This site on a UspA domain-containing protein from Actinomycetes poses a mixed chemical problem. A binder must deal with greasy side chains, the hydrogen-bonding backbone of a strand and positively charged arginines, all close together. Every structure and effect on binding described here is a model's prediction, plausible but unmeasured.

Target sequence: MTHADHIVVGVDGSDSSEAALRWAIAQARLTSGTITALMTWELPALYDWPMPTAEEVSQTSQNQLAKVIANATGGDDSVPVAPRVAHGHPAKALLRLAADSDASLLVVGSRGLGTFRRVLLGSVAQYCVQHATCPVVVVRR

Starting minibinder, 63 residues: MTERERRALERLKTLIETALAEGADIDIYTREMDEELLAEFARREPELTAERNRQGKIRIHLV

This is the structural model for those sequences.
């Protein structure tokens, strides 16, 4: 039995995660595969404005993810890209999703938001490379 | 070559094809290929390097 090519992509709004999504779309186009793009969220620890609800932060993340997907596809529907937001640790959520969806490939950017510029491989990518059971593609640009 | 090895090689070829078409700078981490099969493939693709990481996965780097 041949499994369909299903790619899980981590998106956090960083340049490398957007490059990762564009790369994954091109790969899925070549293989007639499908994509789930996952963004995670956490409540901010800020005291200078009212605390947002979890629902508000989740909705903001969903809106941001939709914009990133729209930009990456350029309106081309030929590759199915399913948005998914989840609360929690990005690497663990990506690994859980990849396992639960029987993904053939996990794609991440080399660095995430807040990663120091001199770091070649951010902590999410390192954790995914260490723990994933499927192949991992790390996209720098 | 086994069927599993053949599928792994075909997957690797598509990953590299996509990276070249997109001008992307990627690394590929996999346990699907052994070092001998990868060395044979890398000889045909001079812009590839391959090395085993501490977790025993093969890291394939494309410019």
């Amino acid at each position: 039995m041949t499994h369909a090519d299903h790619i899980v992509v981590g998106v956090d709004g960083s340049d490398s995660s957007e490059a990762a999504l564009r790369w994954a779309i091109a790969q899925a186009r070549l293989t007639s595969g499908t994509i789930t793009a996952l963004m995670t969220w956490e409540l901010p620890a800020l005291y200078d404005w009212p605390m947002p609800t979890a629902e508000e932060v989740s909705q903001t993340s969903q809106n941001q993810l939709a914009k990133v997907i729209a930009n990456a596809t350029g309106g081309d529907d030929s590759v199915p890209v399913a948005p998914r937001v989840a609360h929690g640790h990005p690497a663990k959520a990506l690994l859980r999703l990849a396992a639960d969806s029987d993904a053939s490939l996990l794609v991440v950017g080399s660095r995430g938001l807040g990663t120091f510029r001199r770091v070649l491989l951010g902590s999410v990518a390192q954790y995914c490379v260490q723990h994933a059971t499927c192949p991992v593609v790390v996209v720098r640009r | 070559m086994t069927e599993r090895e053949r599928r792994a090689l075909e997957r690797l070829k598509t990953l590299i094809e996509t990276a070249l078409a997109e001008g992307a700078d990627i690394d590929i981490y996999t346990r699907e290929m052994d070092e001998e099969l990868l060395a044979e493939f890398a000889r045909r693709e001079p812009e590839l390097t391959a090395e085993r990481n501490r977790q025993g996965k093969i890291r394939i780097h494309l410019v």

The binder's first helix lies against the target helix carrying W23 and Q27, and its first strand pairs with the target strand running from V136 to R141. Each candidate modifies the working design, the best so far, which is initially the starting sequence. Replacements always name binder residues, and the partners they touch belong to the target.

Q: In the binder's first strand, D25 forms salt bridges with target R140 and R141, I26 packs against W23, V137 and V139, D27 pairs with R140, and T30 touches P135. What do D25Q, I26F, D27E and T30L do?

A: The candidate scores below the working design. The salt bridges vanish, and F26 only grazes target V138. Lost charge pairing and a poorly fitting ring may both contribute.

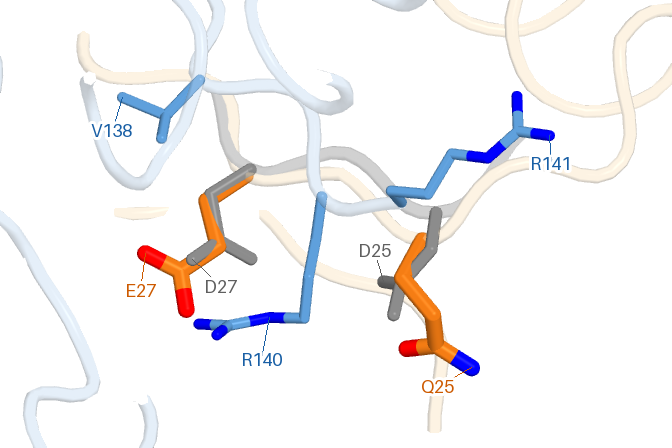
D25Q and D27E beside target V138, R140 and R141, with old side chains gray, new ones orange and target residues blue. The close-ups each come from a single predicted structure, whose polar contacts are dashed; the description keeps to bonds found in a majority of the models.

Q: In the first helix, binder L15 nestles among target W23, Q27, L105 and V137, while A19 brushes W23. What happens when L15V and A19R accompany the strand replacements D27L and T30I?

A: The predicted loss is large, and the binder cannot be placed reliably. An arginine crowding target W23 is one possible cause, but no contacts are available to check.

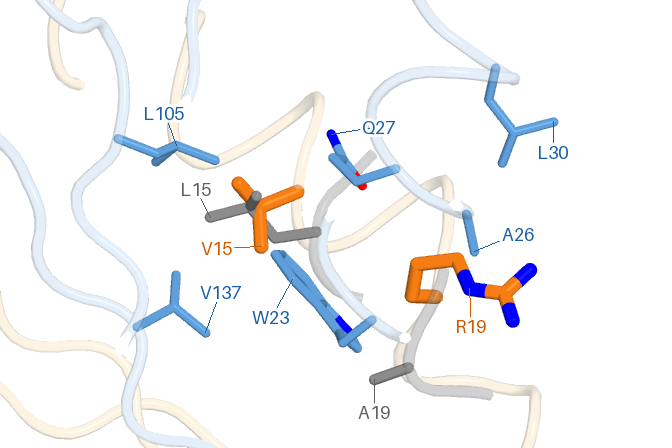
L15V and A19R near target W23, Q27, L105 and V137.

Q: Binder H61, in the second strand, hydrogen-bonds to target R140. How does H61R fare alongside L15V, I26V and D27E?

A: It scores about level, so the working design stays. Both valines still reach target W23, E27 keeps the salt bridge, and R61 has no lasting partner. Binder R11 and I28 gain packing, perhaps compensating for the smaller side chains.

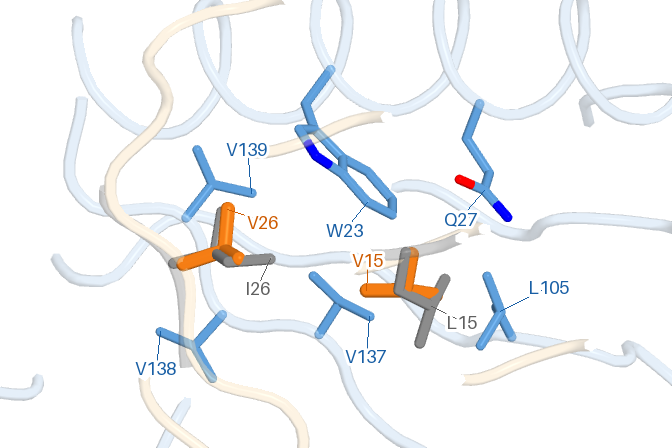
I26V and L15V against target W23, L105, V137 and V139.

Q: Binder Y29 rests on target V129 and V138 and bonds to the V136 backbone, while loop residue E32 touches P135. What follows from Y29V and E32Y with D25Q and I26F?

A: Binding is predicted to weaken greatly, with no dependable pose. D25Q and I26F recur from an earlier loss, and shrinking Y29 may remove further support from the strand.

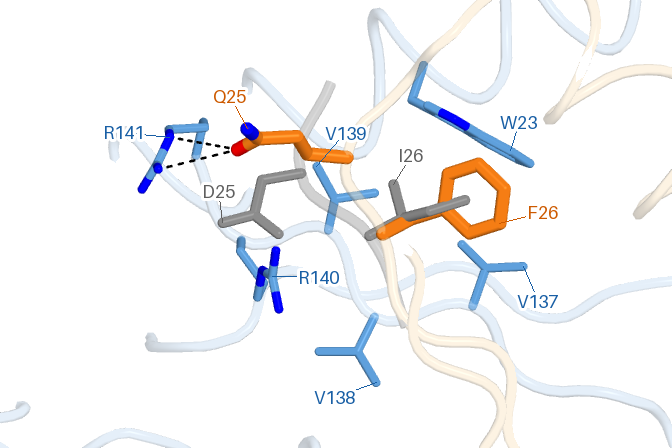
D25Q and I26F near target W23, V139, R140 and R141.

Q: Binder R11 skims target S104 and P135, and I28 skims V136 and V137. What if R11E and I28V join L15E at the hydrophobic patch?

A: The candidate scores far below the working design, and its placement is uncertain. Burying a carboxylate costs favorable contact with water, making L15E a likely contributor.

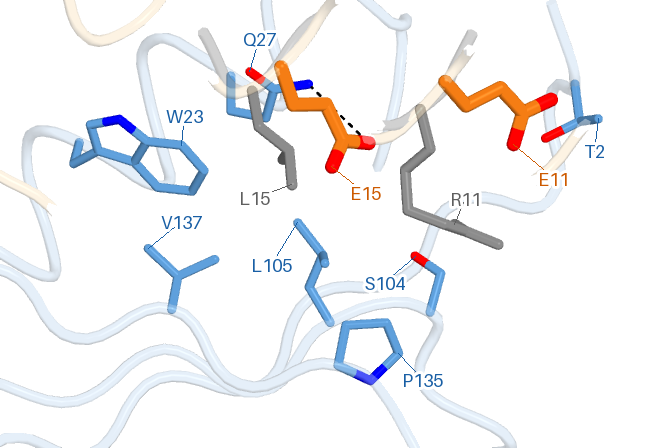
L15E and R11E near target W23, S104, L105 and P135.

Q: Binder T18 fits against target W23, A26 and Q27 and hydrogen-bonds to Q27. What comes of T18Y with the strand replacements D25E, I26V and Y29N?

A: A large predicted loss results, without a trustworthy structure. Tyrosine may crowd the target helix, while asparagine offers less packing surface than Y29.

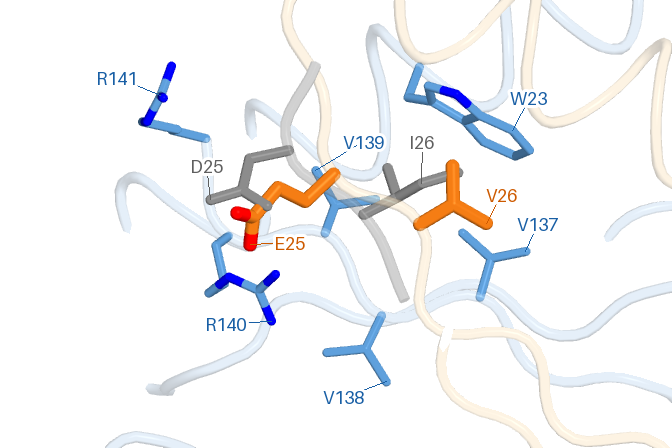
D25E and I26V, laid onto the earlier design's pose, near target W23, V139, R140 and R141.

Q: Binder T14 hydrogen-bonds to target Q27 and touches L30 and T31, D27 pairs with R140, and I58 and V63 lack steady partners. What do T14S, D27V, I58V and V63Q bring?

A: They are predicted to strengthen binding, and all four enter the working design. S14 keeps its hydrogen bond, and V27 gives up the salt bridge but retains the backbone bond to target V138. Valine's preference for strands may help, though the contacts do not explain the gain.

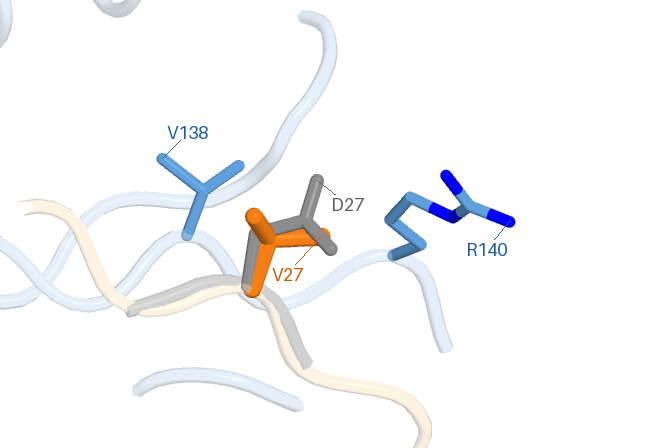
D27V beside target V138 and R140.

Q: Binder G23 lightly touches target R141, I28 skims the target strand, and T18 bonds to Q27. How do T18A, G23D, V27D and I28F compare?

A: They score below the working design. D27 recovers its salt bridge and F28 packs against target P135 and V137, but A18 loses the bond to Q27, L15 leaves L105, and D25 loses its backbone bond to R141. The new contacts apparently fail to repay those surrendered.

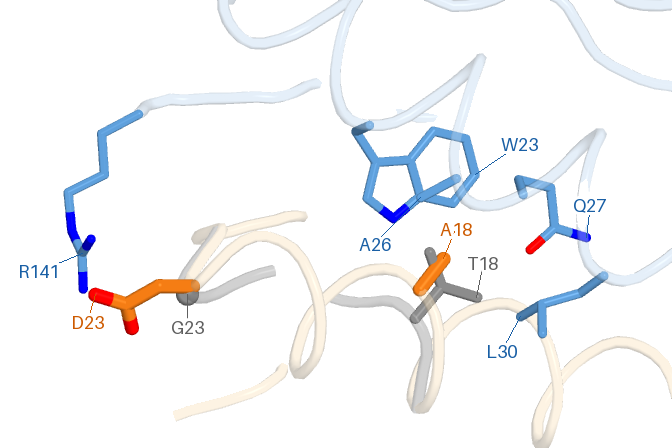
T18A and G23D with target W23, A26, Q27 and R141.

Q: Binder L15 and T18 both meet target W23, while V27 and I28 line the target strand. What is the effect of L15F, T18L, V27W and I28M?

A: Predicted binding weakens sharply. W27 reaches target L121 and R140, but F15 keeps only W23, and binder positions 14 and 18 lose their hydrogen bonds to Q27. The extra bulk may unseat the helix.

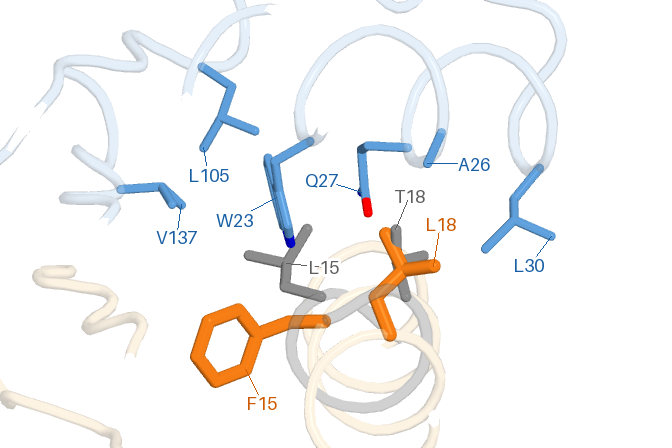
T18L and L15F against target W23, Q27, L30 and L105.

Q: Binder E22 leans on target A26, A24 grazes W23 and R141, and Q55 grazes Q130. What happens with E22D, A24G and Q55R plus L15E?

A: This candidate scores far below the working design and has no convincing pose. Glutamate at position 15 again accompanies a large loss, suggesting that the hydrophobic patch resists charge.

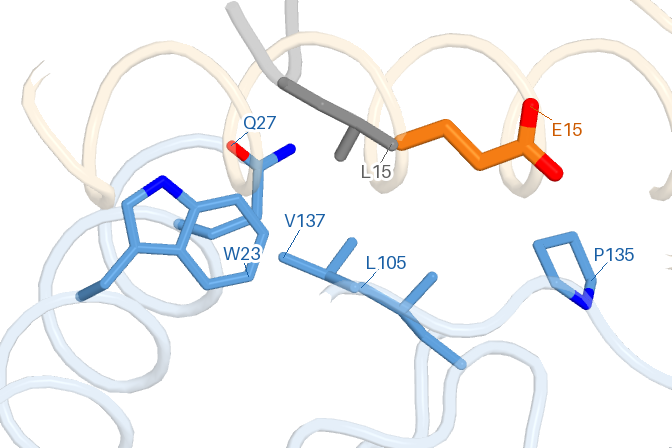
L15E, laid onto the earlier design's pose, near target W23, Q27, L105 and V137.

Q: Binder L15 currently touches target W23, Q27 and L105, while the helical residues E10 and E47 make no lasting contact. What do E10D, L15I and E47D change?

A: They give a predicted gain and are carried forward. I15 trades target Q27 for V137, so its packing partners are all hydrophobic. Binder R31 and Q63 gain bonds to the backbone of target Q130 and V129, respectively, while K57 loses its bonds to V129 and A132 and nears R141. Isoleucine may fit better, but its share is not isolated.

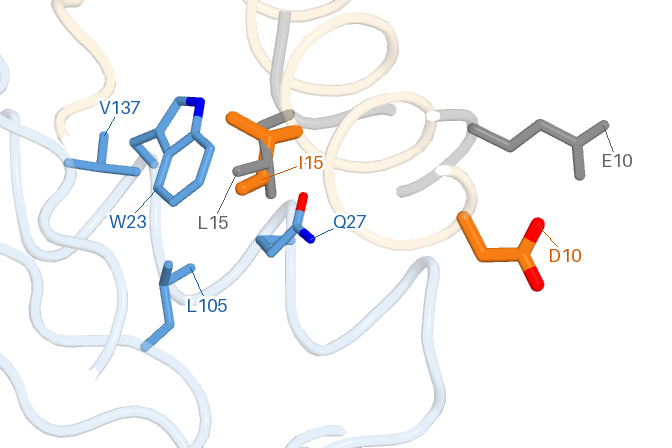
L15I and E10D with target W23, Q27, L105 and V137.

Q: Binder V27 and Q63 bond to the backbone of target V138 and V129, respectively, and M33 and D47 have no regular partners. Where do V27D, M33I, D47E and Q63V lead?

A: They lead to a predicted loss. V63 drops its hydrogen bond, while D27 regains the salt bridge to target R140. That bridge may be worth too little to offset aspartate's poor suitability for strands.

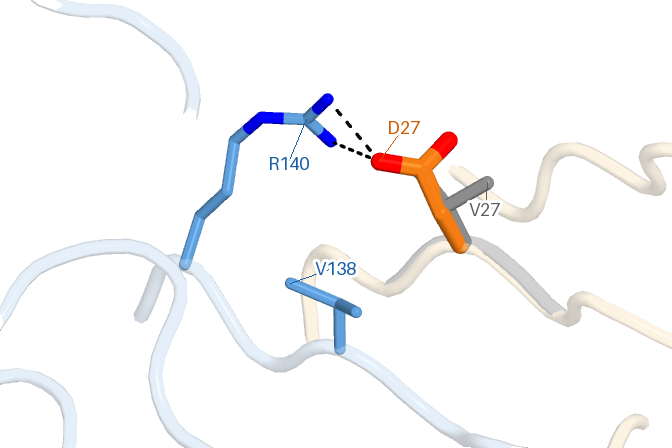
V27D next to target V138 and R140.

Q: In the binder's loop, R31 bonds to the backbone of target Q130 and A132, and E32 touches P135. Nearby, Y29 covers V129 and V138. What about Y29F, R31E and E32Q?

A: The candidate scores far below the working design. F29 and Q32 preserve their contacts, but E31 loses the hydrogen bonds. R31E is the leading suspect, since glutamate cannot donate to backbone carbonyls as arginine does.

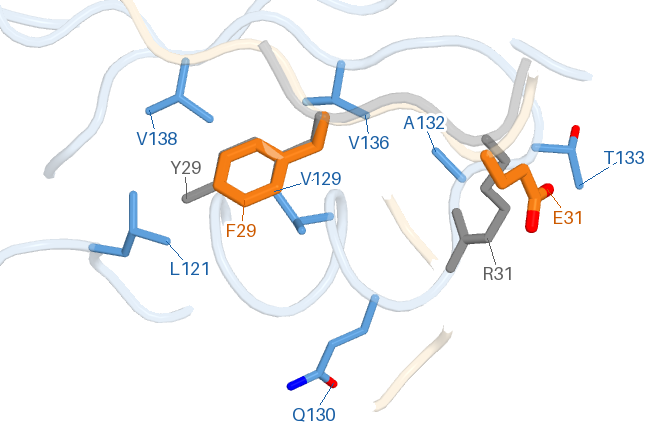
Y29F and R31E near target V129, Q130, A132 and V138.

Q: Binder I15 sits against target W23, L105 and V137, T18 bonds to Q27, and R31 holds the target backbone. How do I15Y, T18A and R31K fare?

A: Binding is predicted to weaken greatly. Y15 still packs but leaves target V137, A18 loses its hydrogen bond, and K31 finds no stable partner. Positive charge alone seems insufficient at position 31.

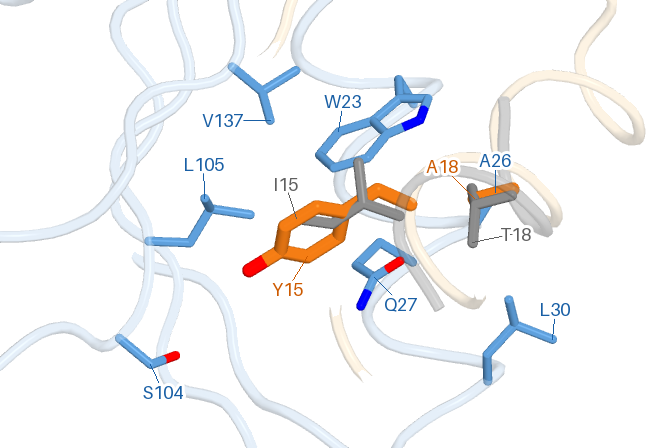
I15Y and T18A against target W23, Q27, L105 and V137.

Q: Binder E17 brushes target L30, E22 rests on A26, and E32 rests on P135. What results from E17D, E22P and E32D?

A: The predicted loss is large. All three positions disengage, and binder I15, D25 and R31 also lose contacts. Proline may distort the helix, and the shorter aspartates may lack reach.

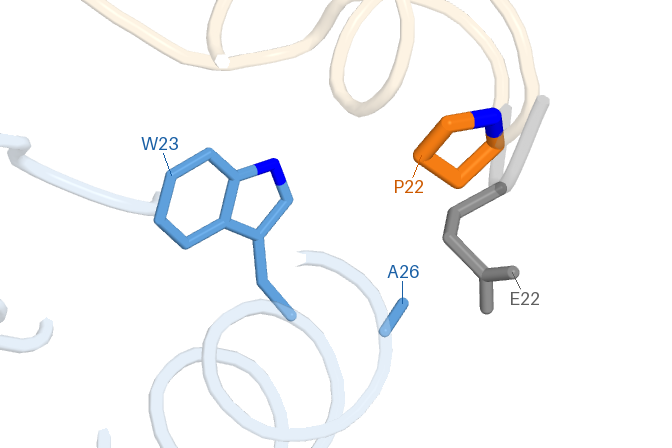
E22P near target W23 and A26.

Q: Binder T18 and E22 meet the target helix, K57 lies near the like-charged R141, and R7 has no steady partner. What do R7Q, T18Q, E22I and K57D produce?

A: They score far below the working design. Q18 adds contacts and the repulsion at position 57 disappears, yet I22 hardly reaches target A26, I15 leaves V137, and Q63 loses its bond. The helix may sit less well.

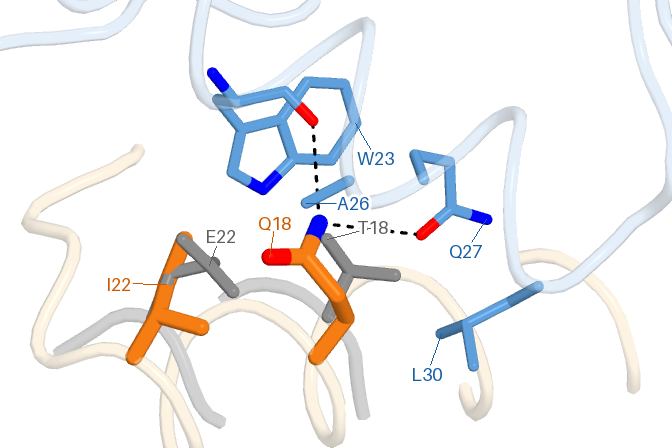
T18Q and E22I beside target W23, A26, Q27 and L30.

Q: Binder S14 bonds to target Q27, E22 touches A26, and I26 meets W23, V137 and V139. What if they change through S14K, E22V and I26V?

A: A large predicted loss follows. K14 exchanges its hydrogen bond for contact with target L30, and V22 makes only glancing contact. V26 keeps its partners and appeared earlier in a level candidate, so the helix replacements seem likelier causes.

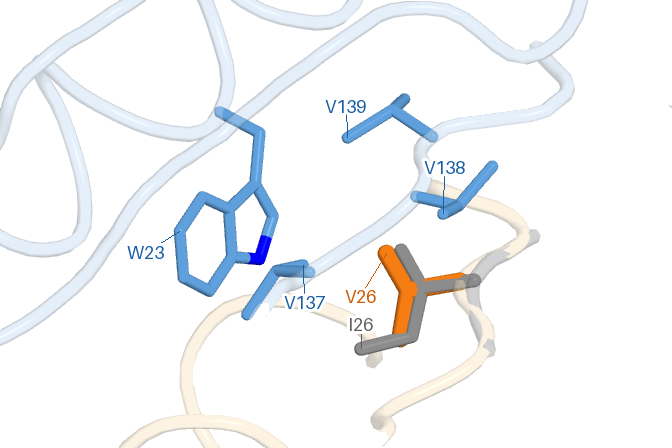
I26V among target W23, V137, V138 and V139.

Q: Binder R11 grazes target D5, S104 and P135, K13 lacks a partner, and T18 and R31 supply hydrogen bonds. How do R11E, K13R, T18A and R31K perform?

A: They are predicted to weaken binding greatly. E11 brings negative charge near target D5, while A18 and K31 again lose their hydrogen bonds. Repulsion and missing bonds could both matter.

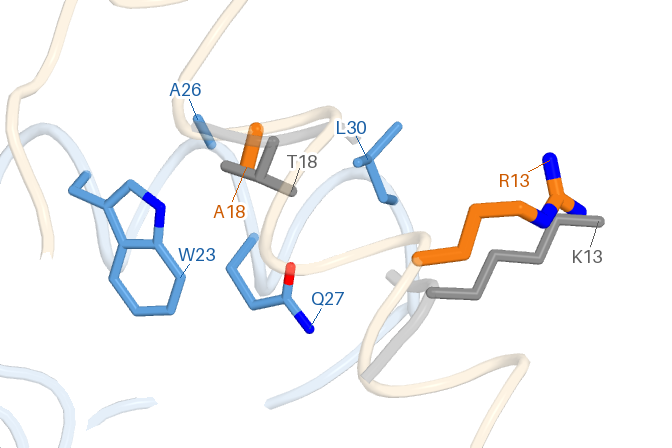
T18A and K13R with target W23, A26, Q27 and L30.

Q: Binder I15 occupies the hydrophobic patch, while V27 and Q63 bond to the target backbone. What happens with I15L, V27E and Q63V?

A: Predicted binding is essentially unchanged, and the working design stays. L15 covers the patch, V63 loses its bond, and E27 forms a salt bridge with target R140 as D25 loses its own. These exchanges may roughly cancel.

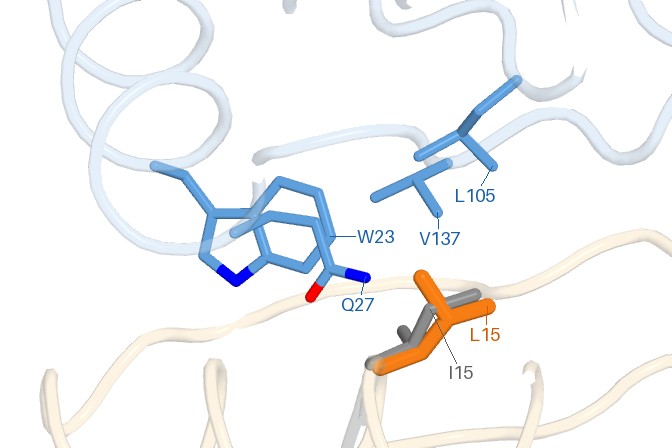
I15L against target W23, Q27, L105 and V137.

The best design overall carries E10D, T14S, L15I, D27V, E47D, I58V and V63Q. It scores far above the start, and its interface is predicted with confidence.

Final sequence: MTERERRALDRLKSIIETALAEGADIVIYTREMDEELLAEFARREPDLTAERNRQGKVRIHLQ

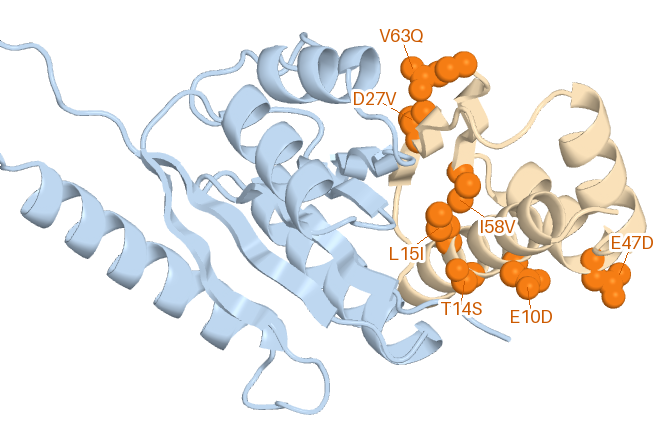
The whole final complex, with the target pale blue, the binder pale orange and side chains that differ from the start as orange spheres.

Because the replacements come in groups, the preferences at single positions remain inferences. The predictions favor aliphatic side chains against target W23 and V137: isoleucine or leucine at binder position 15 and isoleucine at 26, with valine tolerated at both in one combination. Along the helix, they favor small hydroxyl-bearing residues at 14 and 18 to bond with target Q27, and glutamate at 22 against target A26.

Along the strand, they favor intact backbone pairing, with binder D25 facing the target arginines and an aromatic ring at 29. Position 27 needs no salt bridge, and valine or glutamate appears preferable to aspartate there. In the following loop, arginine at 31 is favored for bonding to the target backbone.

The predictions argue against glutamate at 15, aromatic rings at 15 or 26, alanine or bulky residues at 18, an acid at 11, and replacing E22 or R31. An added contact seems to help little when it disturbs the packing and hydrogen bonds already in place.